Nanobody variants against a Collinsella HPr domain-containing protein

The target is an HPr domain-containing protein from Collinsella, and the sequence used here may cover just one domain of it.

Target sequence: MLAACRAMGRGRAVELRRCRVVITFSHTITTPQGLHARPVVVICRAVLDHLSSVSVQLGERGASGSDMVGLMGLDGRGGDTLTFTIDGPDEHEVATEIRAICTQML

The binder is a nanobody (VHH) of 122 residues, with this starting sequence: QVQLVESGGGSVQPGGSLRLSCVVSGYGIRPNSVGWFRQVPGKGLEWVSGIRIDSGRTYYADSVKGRFTISQDNAKNTVYLQMNSLKPEDTAMYYCAADVQNLRTGRRSLYWGKGTQVTVSS

Here is the predicted structure of the unmutated complex.
């Protein structure tokens, strides 16, 4: 997908090129329950309510943030680090929600 | 409209078996994955098992491995949970949930059934 990228405050002509604006962040699980059903359901609902794609990695394993069964299959435990990659038109809003879920429930 | 309907719950003695069914219905849809969750009143939601419809890959919570088997019949849009060697701690309301794709739009949504009660007691 090609999108125009524009520099804030420059007033230059828009150049059509591939624009890959993604947000990546990590969270280390602190709860003894790990990546259990409740946070997975809340993450999945948040992702499905938005337009951005979310991928979640735990080491070599990955799942889409909209894939409830895949997220449970990551088997995240206390001490494990999850890495989120969020890509789409509302990626900042989604990242804010996922950070909050991680802080409150993981 | 998408509906998930669980059935097969009931009361059994410890060591008994039950088979739960989750029928996913709706026009122009494709289930991508189906999972089973359970809840005891006053406790949190617990994941039980899941299956990816496309690959058939199955997943189990540690508490049910070796006792429960998840399977699918895609011609009927039905996922089953065979529950053997049931224990009193398996007593819960069992819910199925599905990640369902609308074939016209490609959009995915998560749907939940209303639940079926499983009671294991002497």
């Amino acid at each position: 997908m090609l999108a125009a990228c524009r520099a804030m405050g420059r007033g230059r002509a828009v150049e059509l090129r591939r624009c890959r604006v993604v947000i990546t962040f990590s969270h280390t699980i602190t709860t003894p329950q790990g990546l259990h059903a409740r946070p997975v359901v809340v993450i999945c609902r948040a992702v499905l309510d938005h337009l951005s794609s979310v991928s979640v990695q735990l080491g070599e394993r990955g799942a889409s943030g909209s894939d409830m069964v895949g997220l449970m299959g990551l088997d995240g435990r206390g001490g494990d680090t999850l890495t989120f990659t969020i890509d789409g038109p509302d990626e900042h809003e989604v990242a804010t929600e996922i950070r909050a879920i991680c802080t409150q429930m993981l | 409209q998408v509906q998930l309907v669980e059935s097969g719950g009931g009361s059994v003695q410890p060591g008994g078996s039950l088979r739960l069914s989750c029928v996913v219905s709706g026009y122009g849809i494709r289930p991508n994955s189906v999972g089973w969750f359970r809840q005891v009143p006053g406790k949190g939601l617990e994941w039980v098992s899941g299956i990816r419809i496309d690959s058939g890959r199955t997943y189990y919570a540690d508490s049910v491995k070796g006792r429960f088997t998840i399977s699918q019949d895609n011609a009927k849009n039905t996922v089953y949970l065979q529950m053997n060697s049931l224990k009193p701690e398996d007593t819960a309301m069992y819910y199925c949930a599905a990640d369902v794709q609308n074939l016209r739009t490609g959009r995915r949504s998560l749907y939940w059934g209303k639940g079926t009660q499983v009671t294991v007691s002497s």

The site on the target is mostly helical. Helices supply A37, V41, C44, R45, L48, M68, V69, M72 and G73, a largely nonpolar set, while loops add L51, S66, D67 and R77. Numbering runs sequentially along each chain and follows no antibody scheme.

At the start, the binder's framework provides much of the interface: F37 lies against target A37 and M68, L45 against A37, W47 against M72 and W112 against V41, while D62 forms a salt bridge with target R77. From the binder's CDRs, S33 and Y59 meet target V69, A97 and L110 meet M68, R52 and D99 lie by D67, and R108 hydrogen bonds to S66.

All structures and binding outcomes here are computed predictions, and none is measured. Every replacement is in the binder, and each variant is compared with the parent sequence, meaning the best design up to that point.

1. G35S/R52N is far inferior by the score. In the parent sequence, G35 in CDR1 grazes target V69, and R52 in CDR2 forms a salt bridge with target D67. The variant cannot be placed reliably on the target. Asparagine gives up the positive charge and serine adds bulk where there may be little room, so either replacement could be responsible.

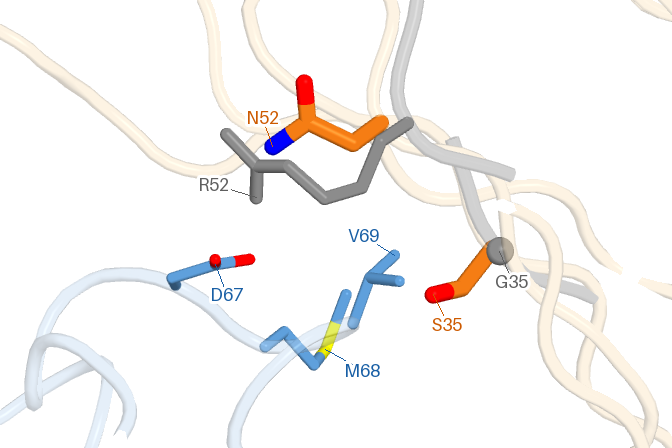
R52N and G35S near target D67, M68 and V69, with old side chains in gray, new ones in orange and target residues in blue. Throughout, dashed lines are the polar contacts of just the one model drawn; the text follows the consensus of the predictions, so the two can differ.

2. With V34F/L110I, predicted affinity falls steeply. Binder V34 in CDR1 has only marginal contact with target V69, whereas L110 in CDR3 rests against target M68. No dependable complex emerges for the variant. A ring at position 34 might disturb the nanobody's fold, or the branching of isoleucine might fit poorly by M68, but the two effects cannot be separated.

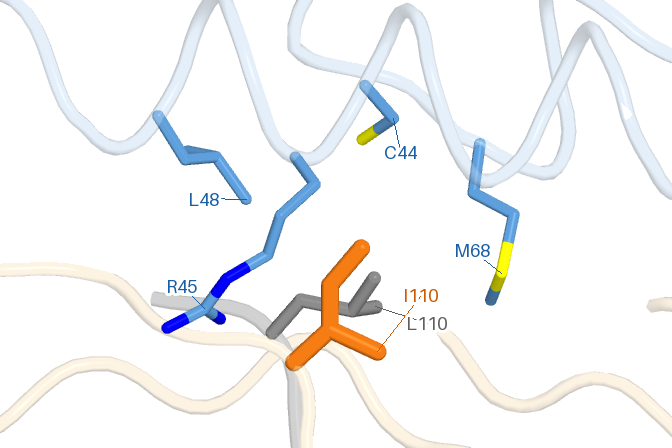
L110I beside target C44, R45, L48 and M68.

3. L110F alone makes the modelled interaction much weaker. Leucine contacts target M68, and with phenylalanine the binder's placement becomes uncertain. Both side chains are hydrophobic, which suggests that the trouble lies in the size or shape of the rigid ring.

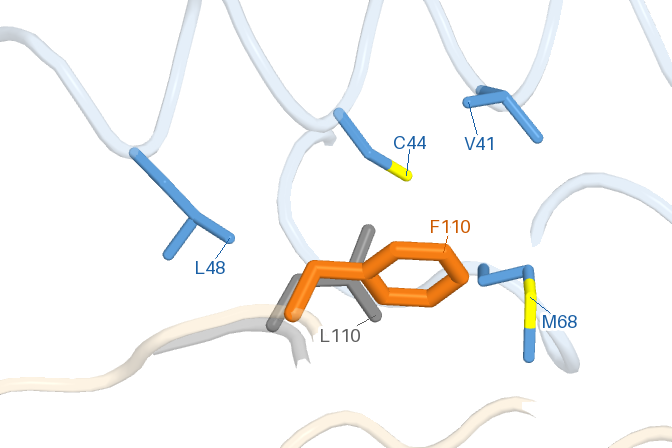
L110F with target V41, C44, L48 and M68.

4. Predicted affinity falls with I51K/R52V. Position 51 in CDR2 only brushes target V69, as either isoleucine or lysine. At position 52, the salt bridge to target D67 gives way to a nonpolar contact with V69. That may be a poor trade, although the new lysine could carry a cost of its own.

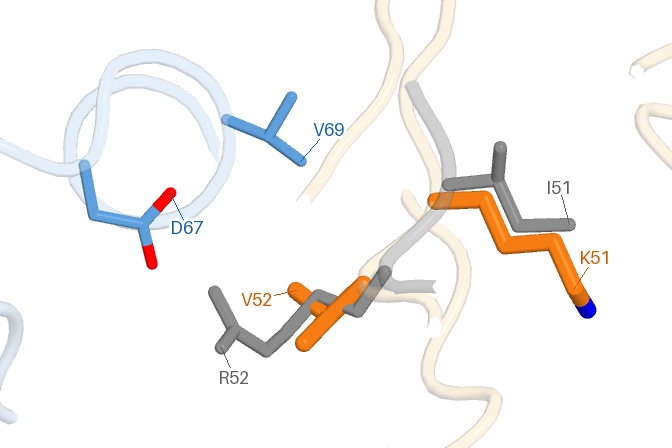
R52V and I51K next to target D67 and V69.

5. Y59S/S109Y is far inferior by the score, and the starting design remains the parent sequence. Binder Y59 in CDR2 lies across target V69 and G73, while S109 in CDR3 just reaches target L48. The variant removes one aromatic ring and adds another elsewhere. Without a trustworthy model of its complex, neither change can be singled out.

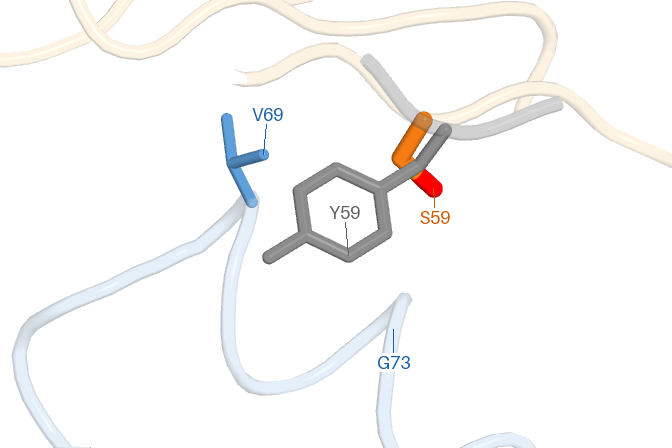
Y59S alongside target V69 and G73.

6. D99I makes the modelled interaction much stronger, and this variant becomes the parent sequence. The aspartate in CDR3 holds a negative charge close to target D67, which is also negative. Isoleucine removes that charge and settles against target M68. The gain plausibly comes from both relieving repulsion and adding hydrophobic contact with a methionine that other binder residues already surround.

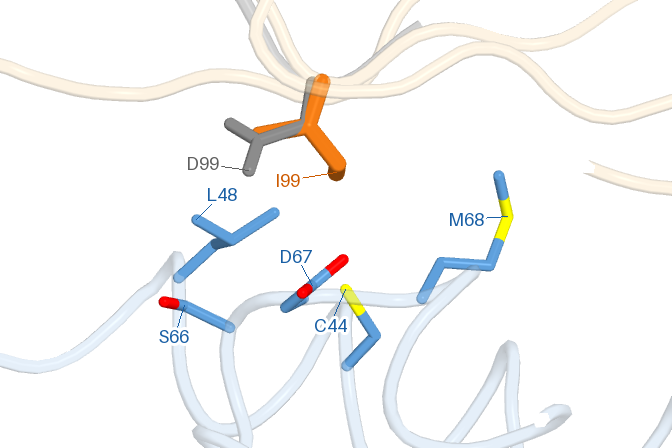
D99I among target C44, L48, S66, D67 and M68.

7. With L110D, predicted affinity falls sharply. In the new parent sequence, L110 lies against target R45 and M68. Aspartate forms a salt bridge with R45 and contacts target L48 but leaves M68, which binder W112 now touches. The new charge pair apparently does not repay the loss of leucine, perhaps because a carboxylate is costly to strip of water on this largely nonpolar surface.

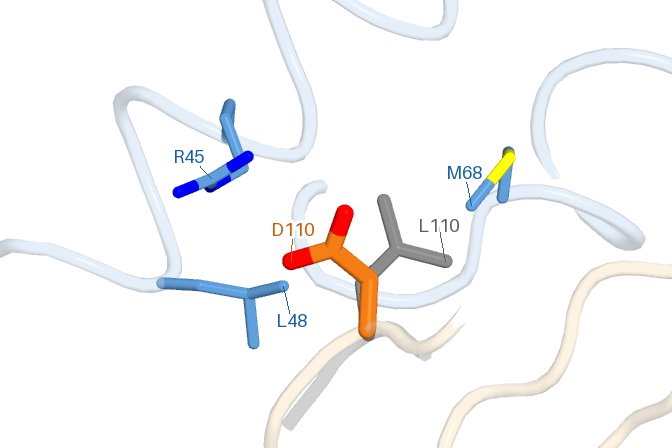
L110D with target R45, L48 and M68.

8. A97M is far inferior by the score. This CDR3 position contacts target M68 as either residue, but its neighbours change: binder L110 gains target L48, W112 gains M68, and F37 loses V41. The longer side chain may be forcing a rearrangement in a spot that alanine already fills well.

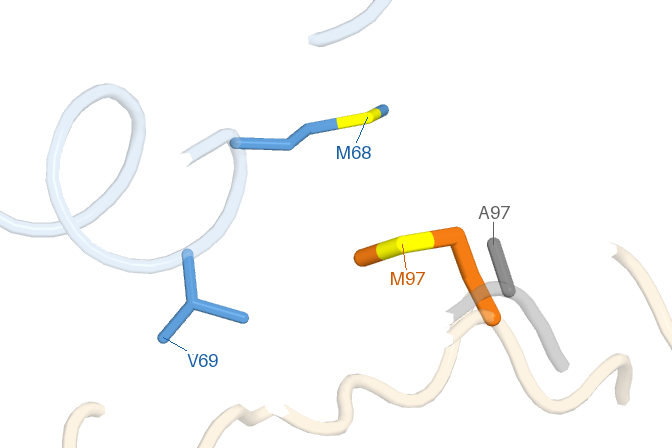
A97M facing target M68 and V69.

9. Predicted affinity rises with P31I/R108K, and both replacements join D99I in the parent sequence. Position 31 in CDR1 makes no consistent contact with the target before or after. Position 108 in CDR3 keeps its positive charge and only skims target L48 and S66 in either form. The contacts do not explain the gain or show which replacement supplies it.

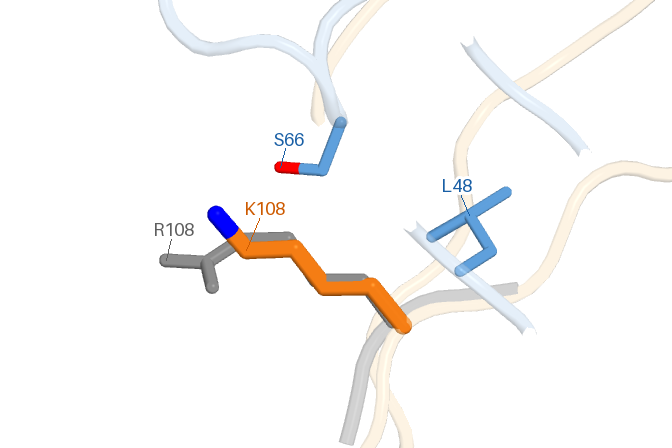
R108K near target L48 and S66.

10. The modelled interaction gets much weaker with S33F. The small serine in CDR1 sits directly against target V69, and the phenylalanine variant has no reliably predicted binding position. A likely reading is that the ring needs more room than this part of the interface offers.

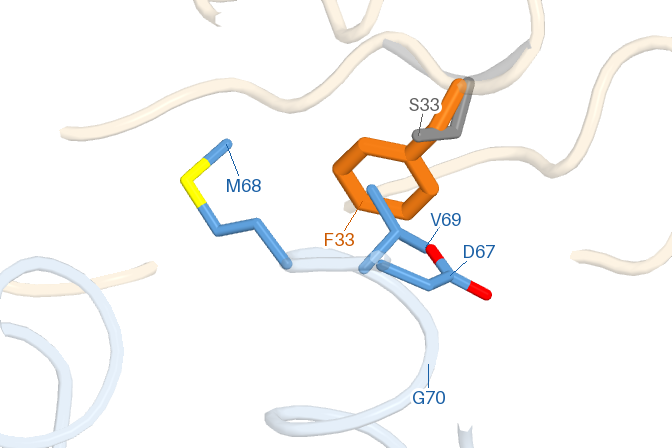
S33F laid onto the parent sequence's pose, with target D67, M68, V69 and G70.

11. V34G/L110M is inferior by the score. Position 34 stays at the fringe of target V69. Methionine at 110 keeps the contacts with target R45 and M68 and extends to V41 and C44. Elsewhere, however, binder W47 loses target V69, and binder D62 comes near the like charge of target D75. Those shifts, or a backbone loosened by glycine, may outweigh the wider reach of methionine.

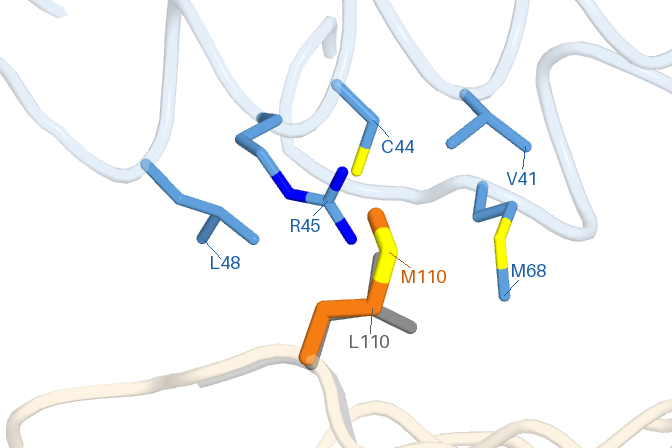
L110M among target V41, C44, R45, L48 and M68.

12. With Y59S on its own, predicted affinity rises, and the replacement is carried forward. Tyrosine's contacts with target V69 and G73 shrink to a light touch of serine on V69, M72 and G73. Binder I99 gains target L48, while S33 eases away from V69 and L110 from M68. Removing the ring may let the binder seat itself more favorably. This also casts suspicion on S109Y in variant 5, although the parent sequence has changed since then.

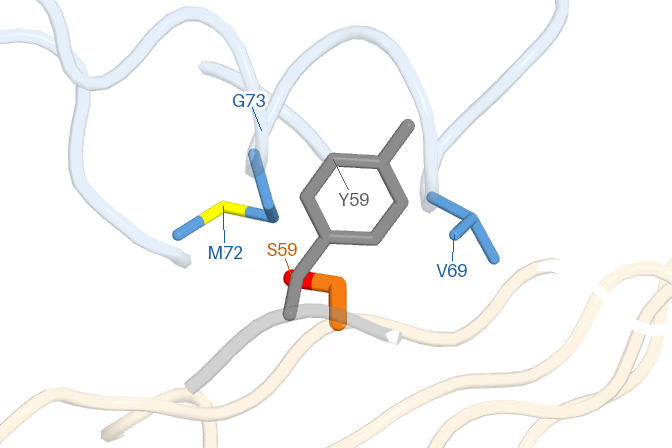
Y59S beside target V69, M72 and G73.

13. S33G/R107H makes the modelled interaction much weaker. In the parent sequence, S33 lightly touches target M68 and V69, and R107 in CDR3 does the same with target L48 and L51. Neither new residue keeps a regular contact, and binder I99 loses L48. Extra flexibility in CDR1 or the loss of arginine's reach could each unsettle the loops, so the cause stays open.

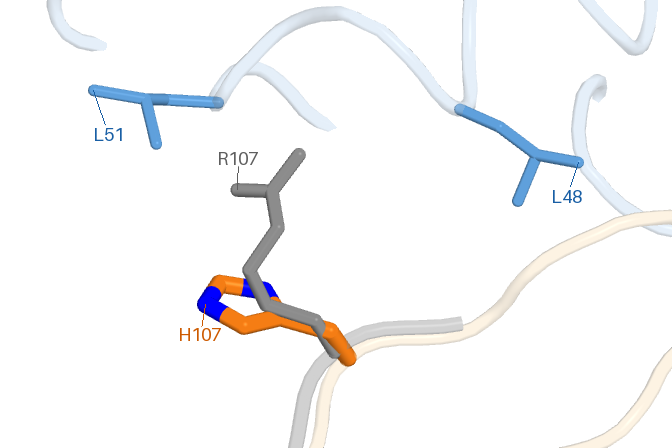
R107H with target L48 and L51.

14. G50I is far inferior by the score. Glycine in CDR2 lies just within reach of target V69, and the variant yields no convincing arrangement of the two proteins. The absence of a side chain probably lets the target helix approach, and a branched isoleucine would obstruct it.

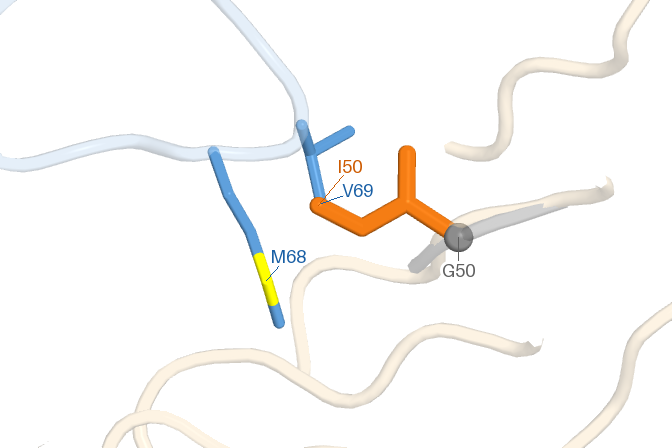
G50I laid onto the parent sequence's pose, with target M68 and V69.

15. S109A leaves predicted affinity about the same, so the parent sequence keeps its serine. Both residues make only glancing contact with target L48. The hydroxyl therefore seems to contribute little, and either small side chain serves.

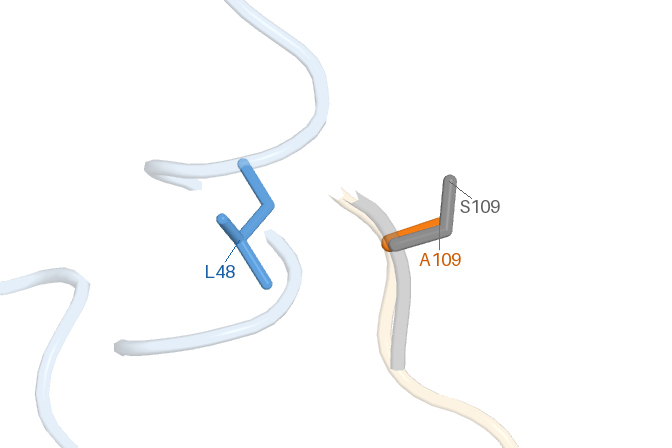
S109A next to target L48.

16. R52K is about level with the parent sequence by the score and is not adopted. Like arginine, lysine lies against target D67 and V69 and forms the salt bridge with D67. Together with the losses in variants 1 and 4, each of which carries a second replacement, this suggests that a long, positively charged side chain is what matters here.

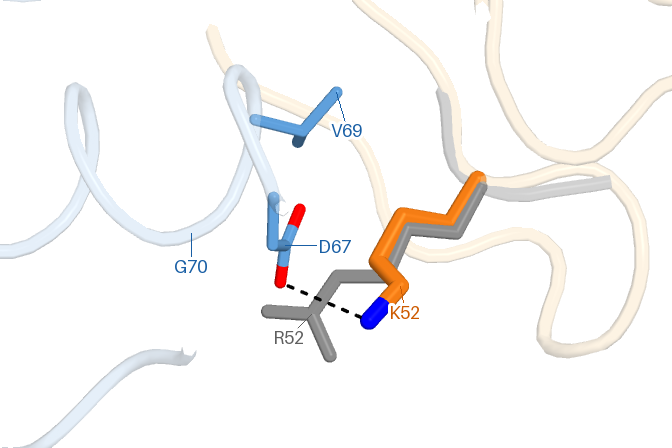
R52K alongside target D67, V69 and G70.

17. The modelled interaction gets weaker with I99L/S109G. Isoleucine at 99 contacts target L48 and M68, whereas leucine keeps L48 but exchanges M68 for the charged D67, a less suitable partner for a hydrocarbon. Binder S33 regains target V69 and L110 regains M68, and position 109 still only grazes L48. The altered branching at 99 may explain the loss, but glycine could also loosen CDR3.

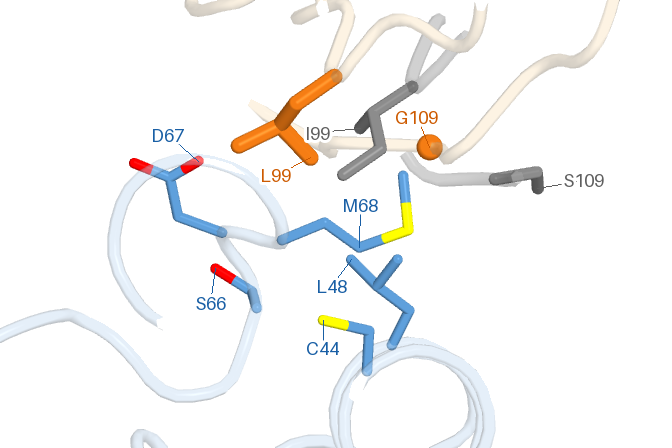
I99L and S109G with target C44, L48, S66, D67 and M68.

18. Predicted affinity falls with A97T. Position 97 now has only slight contact with target M68, as alanine or threonine, and binder W47 gains a contact with M68 in the variant. These contacts give no clear reason for the loss. Since methionine also fares poorly here, limited space is a reasonable inference.

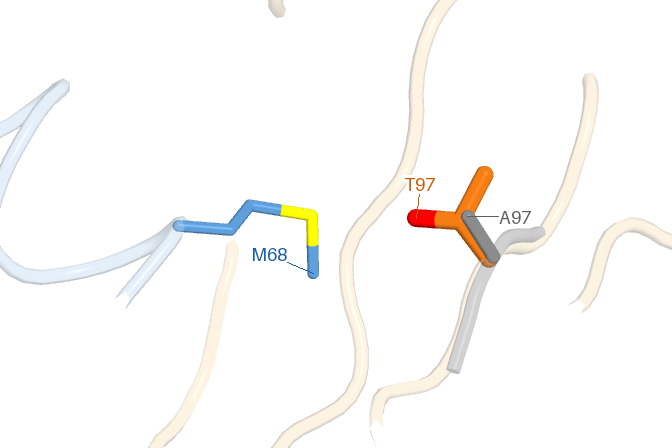
A97T facing target M68.

The best design overall is variant 12, which carries P31I/Y59S/D99I/R108K and is far superior to the starting design by the score.

Final sequence: QVQLVESGGGSVQPGGSLRLSCVVSGYGIRINSVGWFRQVPGKGLEWVSGIRIDSGRTSYADSVKGRFTISQDNAKNTVYLQMNSLKPEDTAMYYCAAIVQNLRTGRKSLYWGKGTQVTVSS

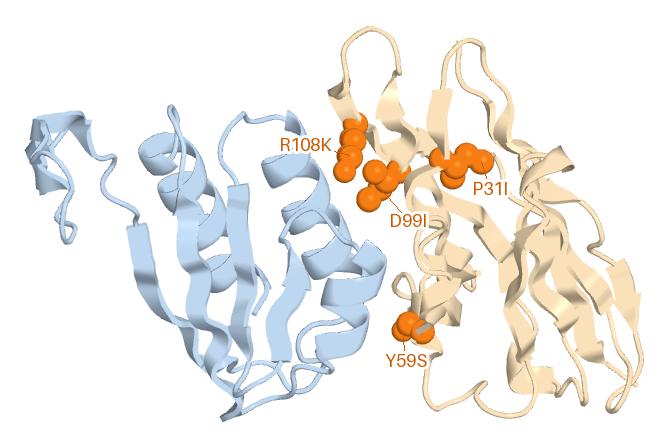
The whole final complex, with the target in pale blue, the binder in pale orange and side chains that differ from the start as orange spheres.

The predictions favor a binder that covers the target's nonpolar helical surface with hydrophobic side chains and pairs with the charges in nearby loops. In the confidently modelled final interface, binder F37 meets target A37, V41 and M68, L45 meets A37, W47 meets V69 and M72, and W112 meets V41, while binder D62 pairs with target R77. These framework positions are never varied, so their importance is inferred from contacts alone.

In the CDRs, the clearest preference is for isoleucine at binder position 99, against target L48 and M68. Position 52 does equally well with arginine or lysine opposite target D67. The predictions also favor small residues at binder positions 33, 50, 59 and 97, accept serine or alanine at 109, and prefer leucine at 110. I31 and K108 are favored as a pair, with no evident structural reason.

The changes to avoid, by these predictions, are a negative charge next to target D67, added bulk at binder positions 33, 50 or 97, and aspartate or phenylalanine at 110. An extra contact or salt bridge does not by itself raise predicted affinity, so each replacement needs to be judged together with its effect on the neighbouring contacts.